Changes to a minibinder against DinB

The target is damage-inducible protein DinB from Chloroflexota: MEAFLNPEYFNRLYDYNYWAHRRVWDCVMELNPEEFETDLDYSIGSIRTQVIHTMGVEHWWITFLSEGILSFLDIEDYPNRTVIRDKWDEIEAYVRGYIQSLTPAELDREVKPPFWEDHERPVKVWEALLQVANHSTDHRAQTLAGLHRLGAPTVGQDSLDYISDETALCNS

The starting binder is: MSKFEEAFEEFERLADKMREEGPLSRRQERRLLKDVLAERSISEREFLQYLATSPDKEARKLIKKHLLN

Computed backbone of the complex, before any changes:
Amino acid sequence: MEAFLNPEYFNRLYDYNYWAHRRVWDCVMELNPEEFETDLDYSIGSIRTQVIHTMGVEHWWITFLSEGILSFLDIEDYPNRTVIRDKWDEIEAYVRGYIQSLTPAELDREVKPPFWEDHERPVKVWEALLQVANHSTDHRAQTLAGLHRLGAPTVGQDSLDYISDETALCNS
Amino acid sequence: MSKFEEAFEEFERLADKMREEGPLSRRQERRLLKDVLAERSISEREFLQYLATSPDKEARKLIKKHLLN
């Protein structure tokens, strides 16, 4: 449907995505190092694993869409939140640059990662961008569940709070 | 057989063995893979590059799971 070829929608969606990310990240920063590393019996493990995974999926997709190359992060390169934050700020700037350059034609462009099977349909850029944002929201929710299990403060990520400029409470 | 192929086969063998005791969680899979790679001094980045270009259908399924979930 041509309604999905709206660059302004994706500019707004990704601005929300980083707004939500920063709110959850503030809660992650309140953890002590032991809590950050604790292997939770849930989903993919620790909060550290969650945030690096989320960052890495965002990175590989956008690098592939923008440059047509596969670039993967390695969890062993990100031992602490300072290193993670620095890398994610770099990735955010890169992603926002790509998102700001979007056109309807770019959104309709087809790509096929090399590990897709020959019989599988190519993916349109807009479909991949929706996948990235949805994946990030899902993993932020999993991160919030992990924070709650650790007894740490959590925050809301309602998109209507972003739209209305209302600030979600960090400590409920 | 390359070190990547050997690592992938060992991961699959150990994962199958673990599945004899019940379904393998995502956390268990990730930990198993990390351990297999560390034992062989293979970085996750190198291994993902191998999986992404492998002709083996199961290797491509593994990386799709990793990158889409």

All structures and effects on binding described here are computed, not measured.

1. R27Q/L48E/K64L/L68M is predicted to weaken binding greatly relative to the starting binder, which remains the template. In that template, binder Arg27 pairs with target Asp39 and Asp41, Leu48 rests on target Phe72, Lys64 pairs with target Glu120, and Leu68 lies against target Trp61 and Trp116. The new design cannot be placed reliably, so lost charge pairing and a carboxylate beside an aromatic ring are only plausible causes.

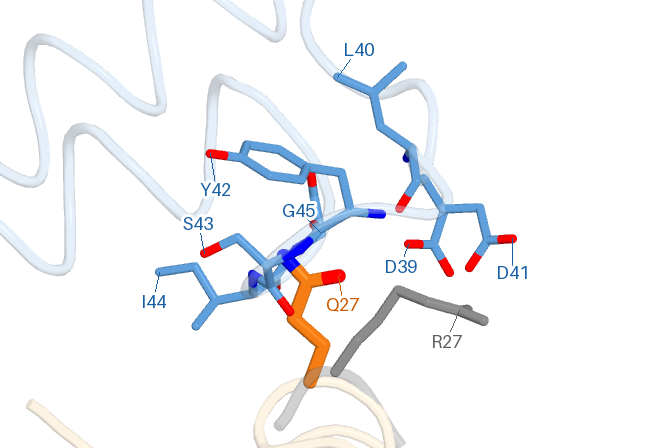
R27Q is overlaid on the template's pose near target Asp39, Asp41 and Ser43, with the old side chain gray, the new one orange and target residues blue. Throughout, dashed lines are the polar contacts of just the one model drawn; only those that persist from model to model count as bonds in the text.

2. With R31H/R45F/L48V/N69S, predicted affinity falls sharply. Binder His31 loses the salt bridge to target Asp39, while Phe45 lies along target Phe72 to Asp74 but gives up a backbone hydrogen bond from the target and the pairing with its Asp77. Binder Val48 and Ser69 keep their predecessors' partners. Binder Arg27 also releases target Asp39 and Ser43, suggesting a broad loss of polar anchoring.

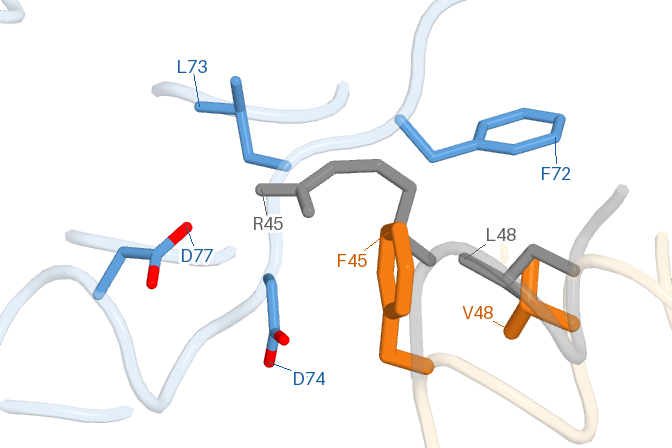
R45F and L48V are shown with target Phe72, Leu73, Asp74 and Asp77.

3. L48V/R60L is computed to be strongly unfavorable. It shortens the helix 3 side chain covering target Phe72 and removes the helix 4 charge that pairs with target Glu117. No dependable bound structure emerges, and this design alone cannot separate the two changes.

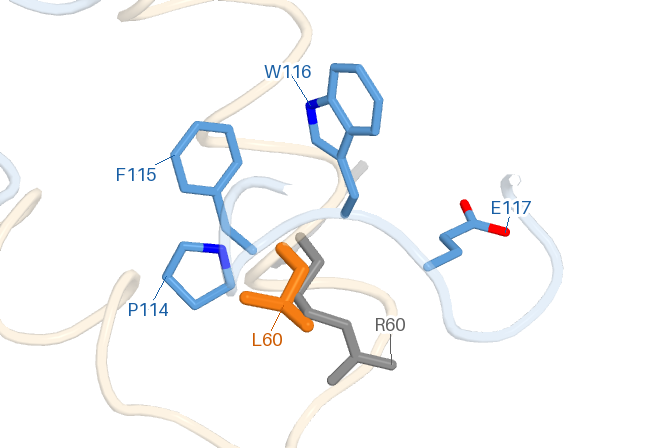
R60L is shown beside target Phe115, Trp116 and Glu117.

4. For Q28R/S43T/R60K/N69H the predicted effect is positive, and this design becomes the template. Binder Arg28 has no stable partner, Thr43 only grazes target Asp74, and the terminal His69 keeps the backbone hydrogen bonds to target His135 and His139. Binder Lys60 stays on target Phe115 but lacks the salt bridge to Glu117 in this structure. The contacts do not explain the gain.

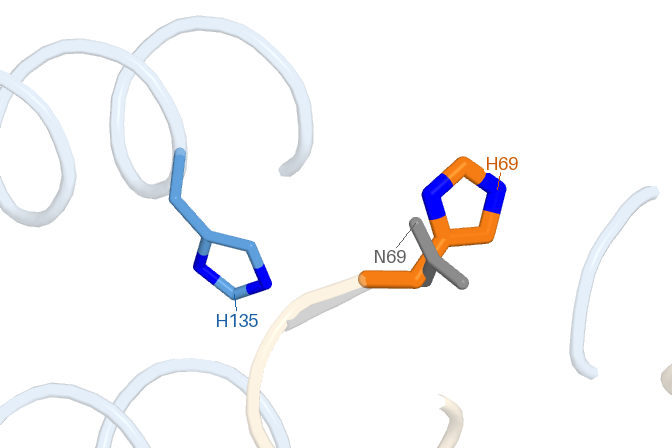
N69H is shown next to target His135.

5. Predicted affinity increases with E44Y/R45G, and both changes enter the template. At the start of helix 3, binder Glu44 sits near the similarly charged target Asp74; Tyr44 instead leans on target Ile75 and hydrogen bonds through its backbone to Glu76. Binder Gly45 gives up the salt bridge to target Asp77, but its backbone and neighboring Thr43 now hydrogen bond to target Asp74. Less repulsion and a closer fit to this acidic stretch may both contribute.

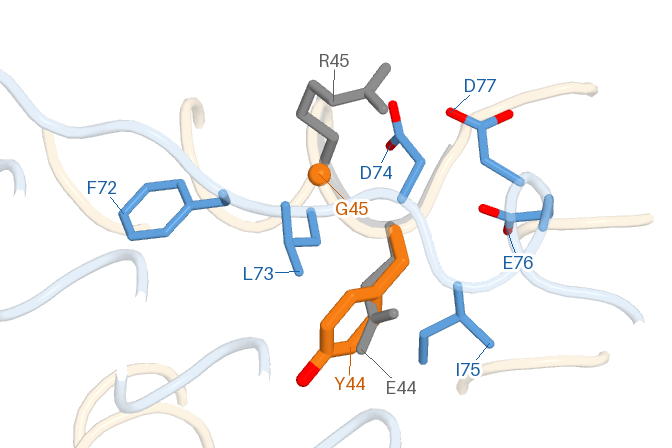
E44Y and R45G are shown along target Phe72 to Asp77.

6. G45Y/K60R is predicted to weaken binding. Binder Tyr45 lies against target Phe72 and Asp74, but the backbone hydrogen bonds from binder positions 44 and 45 disappear. Binder Arg60 retains the salt bridge to target Glu117, which Lys60 also makes in the current template, and adds a bond to the backbone of target Trp116. The bulky ring at 45 is therefore the likelier liability.

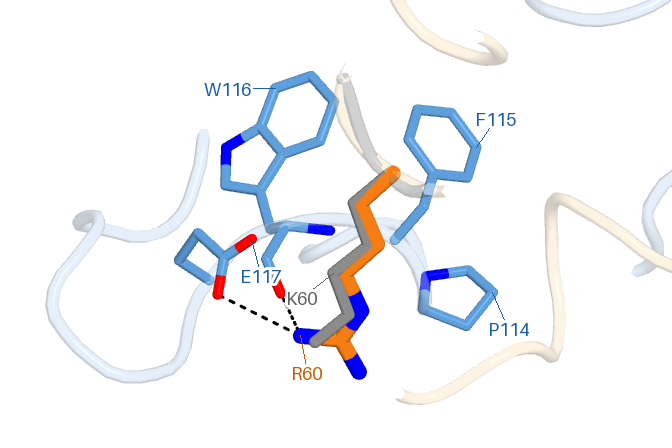
K60R is shown with target Pro114 to Glu117.

7. The predicted effect of Q49M/K57E/K60V/L68T is strongly negative. Binder Met49 cannot reproduce the glutamine's hydrogen bond to the backbone of target Leu70, and Thr68 offers less nonpolar surface to target Trp61 and Trp116. The other two changes make helix 4 more negative near target Glu117. These are inferences from the template, since the new binding geometry is uncertain.

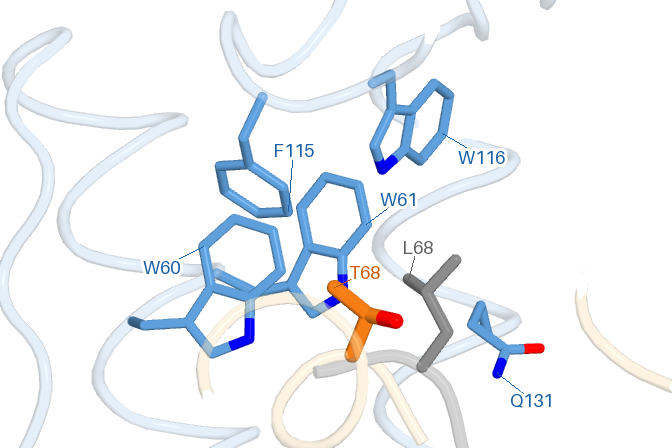
L68T is shown among target Trp60, Trp61, Trp116 and Gln131.

8. R26M/E46R leaves predicted affinity about the same, and the template is kept. Binder Met26 rests on target Ile44 as the arginine does, which suggests that this contact needs a carbon chain more than a charge. Binder position 46 only skims target Asp74 with either charge.

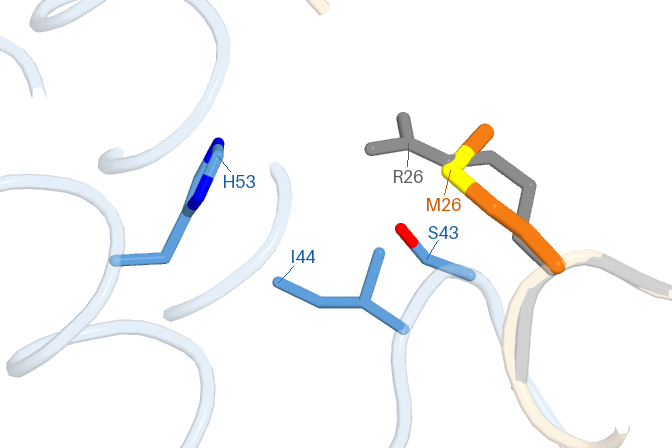
R26M is shown near target Ser43, Ile44 and His53.

9. With I63V/K64R/L67W/L68Q, predicted affinity decreases steeply. Binder Val63 and Arg64 preserve the earlier contacts. Binder Trp67 reaches target Gly56 and Val57 but leaves Phe115, while Gln68 hydrogen bonds to target Trp116 and loses Trp61 and Gln131. Binder helix 2 also loosens from target Ser43 and Ile44, so a poorer fit in the aromatic patch may disturb the wider interface.

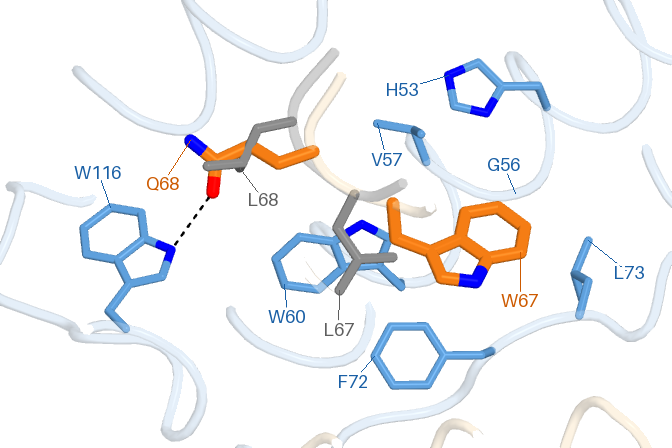
L67W and L68Q are shown with target Val57, Trp60, Phe72 and Trp116.

10. G45S/K60L is computed to be roughly neutral and is not carried forward. Binder Ser45 keeps the backbone hydrogen bond to target Asp74 and adds one from its hydroxyl, consistent with a small residue fitting here. Binder Leu60 still covers target Phe115 without the salt bridge to Glu117. Unless the changes offset each other, that bridge is dispensable, which casts more suspicion on L48V in design 3.

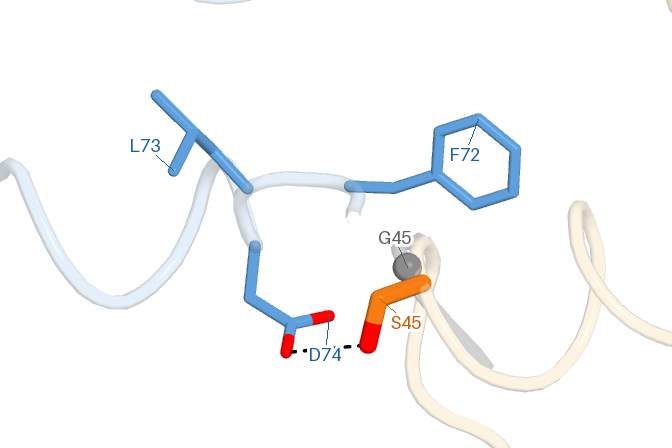
G45S is shown beside target Phe72, Leu73 and Asp74.

11. For R27Y/I42V/L67M/L68V, predicted affinity falls. Binder Tyr27 keeps the main-chain bond to target Ser43, but a hydrogen bond to Asp39 replaces the salt bridges to that acidic loop. Binder position 42 is peripheral. In helix 4, Met67 loses target Phe115 and the shorter Val68 loses target Trp61, so the cost could arise at either end of the interface.

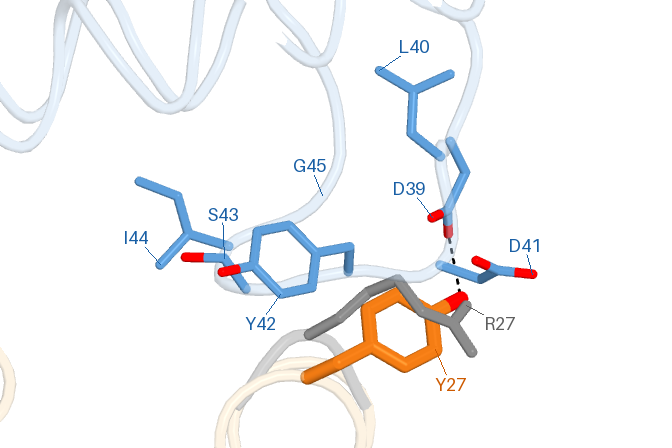
R27Y is shown against the target loop from Asp39 to Gly45.

12. R27S/K57P has essentially no predicted effect, so the template stands. Binder Ser27 forms no salt bridges, yet it hydrogen bonds to target Asp41 and holds the main-chain link to Ser43 and the contact with Ile44. Binder Pro57, like the lysine, hardly reaches target Glu117. A positive charge at binder position 27 thus appears optional.

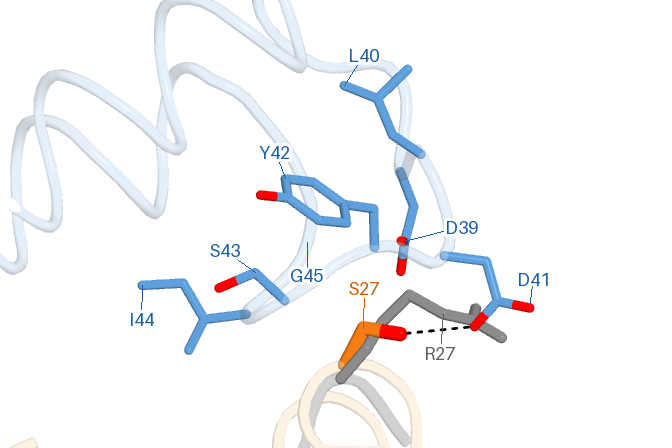
R27S is shown with target Asp39, Asp41, Ser43 and Ile44.

13. R27L/L48M/K60E/L67M is computed to be unfavorable. Binder Leu27 keeps the main-chain bond but offers the target's aspartates no polar side chain and leaves its Ile44. Binder Met48 stays on target Phe72, whereas Met67 again loses target Phe115. Binder Glu60 bonds to the backbone of target Glu117 but brings negative charge near both Glu117 and Glu120, which plausibly costs more than a neutral residue does.

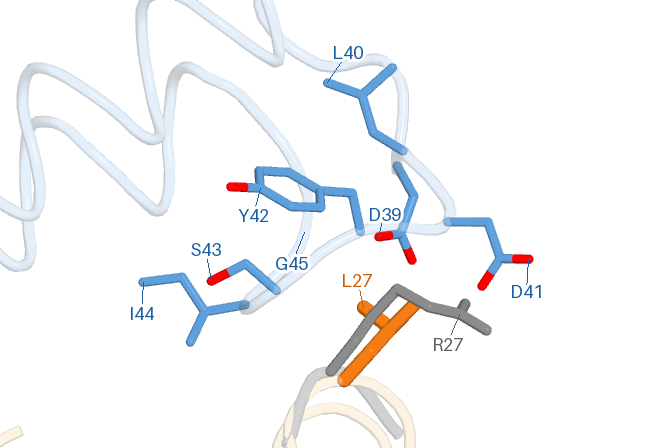
R27L is shown near target Asp39, Asp41, Ser43 and Ile44.

14. Predicted affinity decreases with E46D/L68Y. Binder Asp46 remains at the margin of target Asp74. Binder Tyr68 hydrogen bonds to target Trp116 but, like Gln68 earlier, loses the contact with target Trp61 and the backbone bond to Gln131. Since position 46 contributes so little contact, the loss of leucine's fit between the tryptophans is the more probable cause.

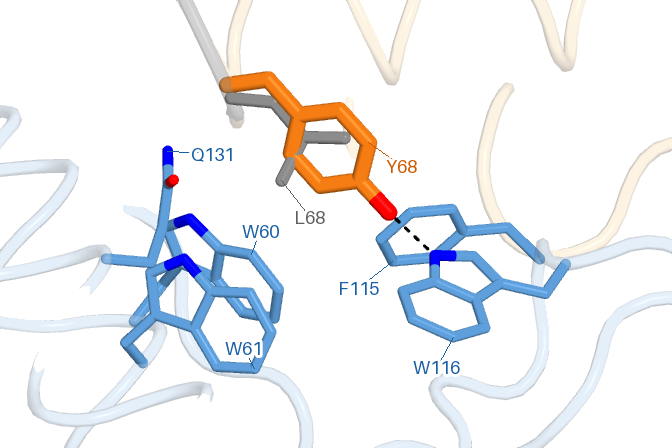
L68Y is shown among target Trp60, Trp61, Trp116 and Gln131.

15. L48Y/Q49L/A52L/L67Y is predicted to weaken binding severely. All four binder positions touch target Phe72 in the template; three now grow larger, and Leu49 cannot hydrogen bond through its side chain to the backbone of target Leu70. Crowding around the ring is a reasonable guess, although there is no trustworthy complex to confirm it.

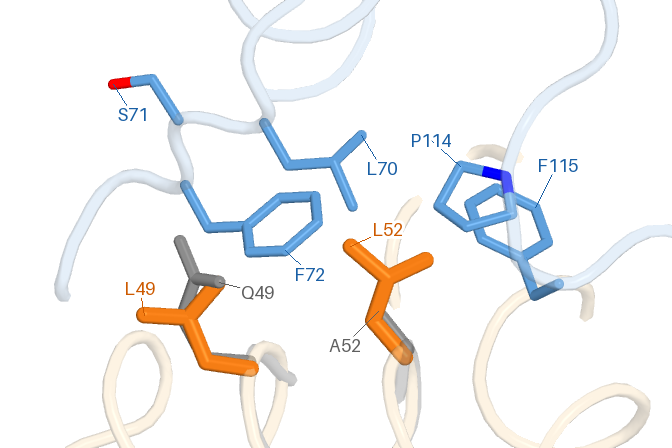
Q49L and A52L are overlaid on the template's pose near target Leu70, Phe72 and Phe115.

16. For R26S/T43N/L48F/A52F the predicted effect is strongly negative. The changes shorten the binder side chain on target Ile44, replace the threonine bonded to target Asp74, and introduce two rings where leucine and alanine meet target Phe72. The bound arrangement is unresolved, but excess bulk on helix 3 may again be responsible.

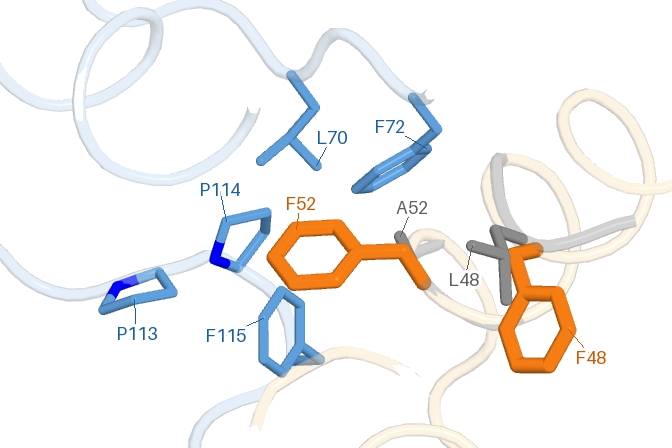
L48F and A52F are overlaid on the template's pose near target Leu70, Phe72 and Phe115.

17. With E46R/L48Y/K64H/L67M, predicted affinity falls. Binder Arg46 stays peripheral, Tyr48 still meets target Phe72, and Met67 this time retains all of leucine's partners. Binder His64 remains on target Phe115 and Trp116 but loses the salt bridge to Glu120, while binder Lys60 loses its bridge to target Glu117. Reduced charge pairing may contribute, though a poorer fit at 48 or 67 cannot be excluded.

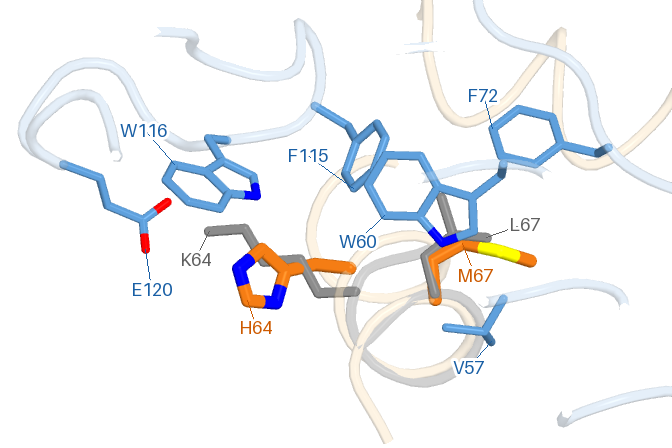
K64H and L67M are shown with target Trp60, Phe72, Phe115, Trp116 and Glu120.

The best predicted binder is design 5, which carries Q28R/S43T/E44Y/R45G/R60K/N69H relative to the start: MSKFEEAFEEFERLADKMREEGPLSRRRERRLLKDVLAERSITYGEFLQYLATSPDKEAKKLIKKHLLH

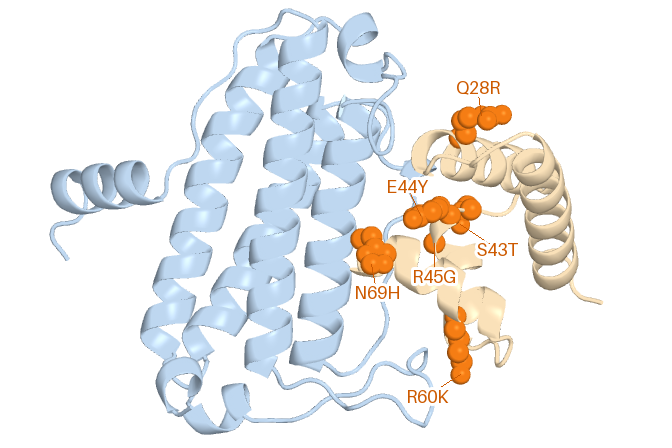
The final complex is shown with the target pale blue, the binder pale orange and side chains that differ from the start as orange spheres.

The predictions favor moderately sized aliphatic side chains on the target's aromatic surface: binder Leu48 on target Phe72, Leu67 among target Trp60, Phe72 and Phe115, and Leu68 against target Trp61 and Trp116. Every design replacing one of these leucines fares worse, although always alongside other changes. Nearby, the predictions support keeping binder Ala52 small, Gln49 available to the backbone of target Leu70, and Lys64 paired with target Glu120.

Along target Asp74 to Glu76, the favored binder combination is Thr43, Tyr44 and a small residue at 45, either glycine or serine. Binder position 27 appears to suit arginine or serine, each combining a main-chain bond to target Ser43 with a polar contact to Asp41, while positions 26, 46 and 60 seem more tolerant. The predictions argue against rings at binder position 45, added bulk at 48 and 52, acidic side chains facing target Asp74 at position 44 or target Glu117 at position 60, and substitutions at 68 that give up target Trp61.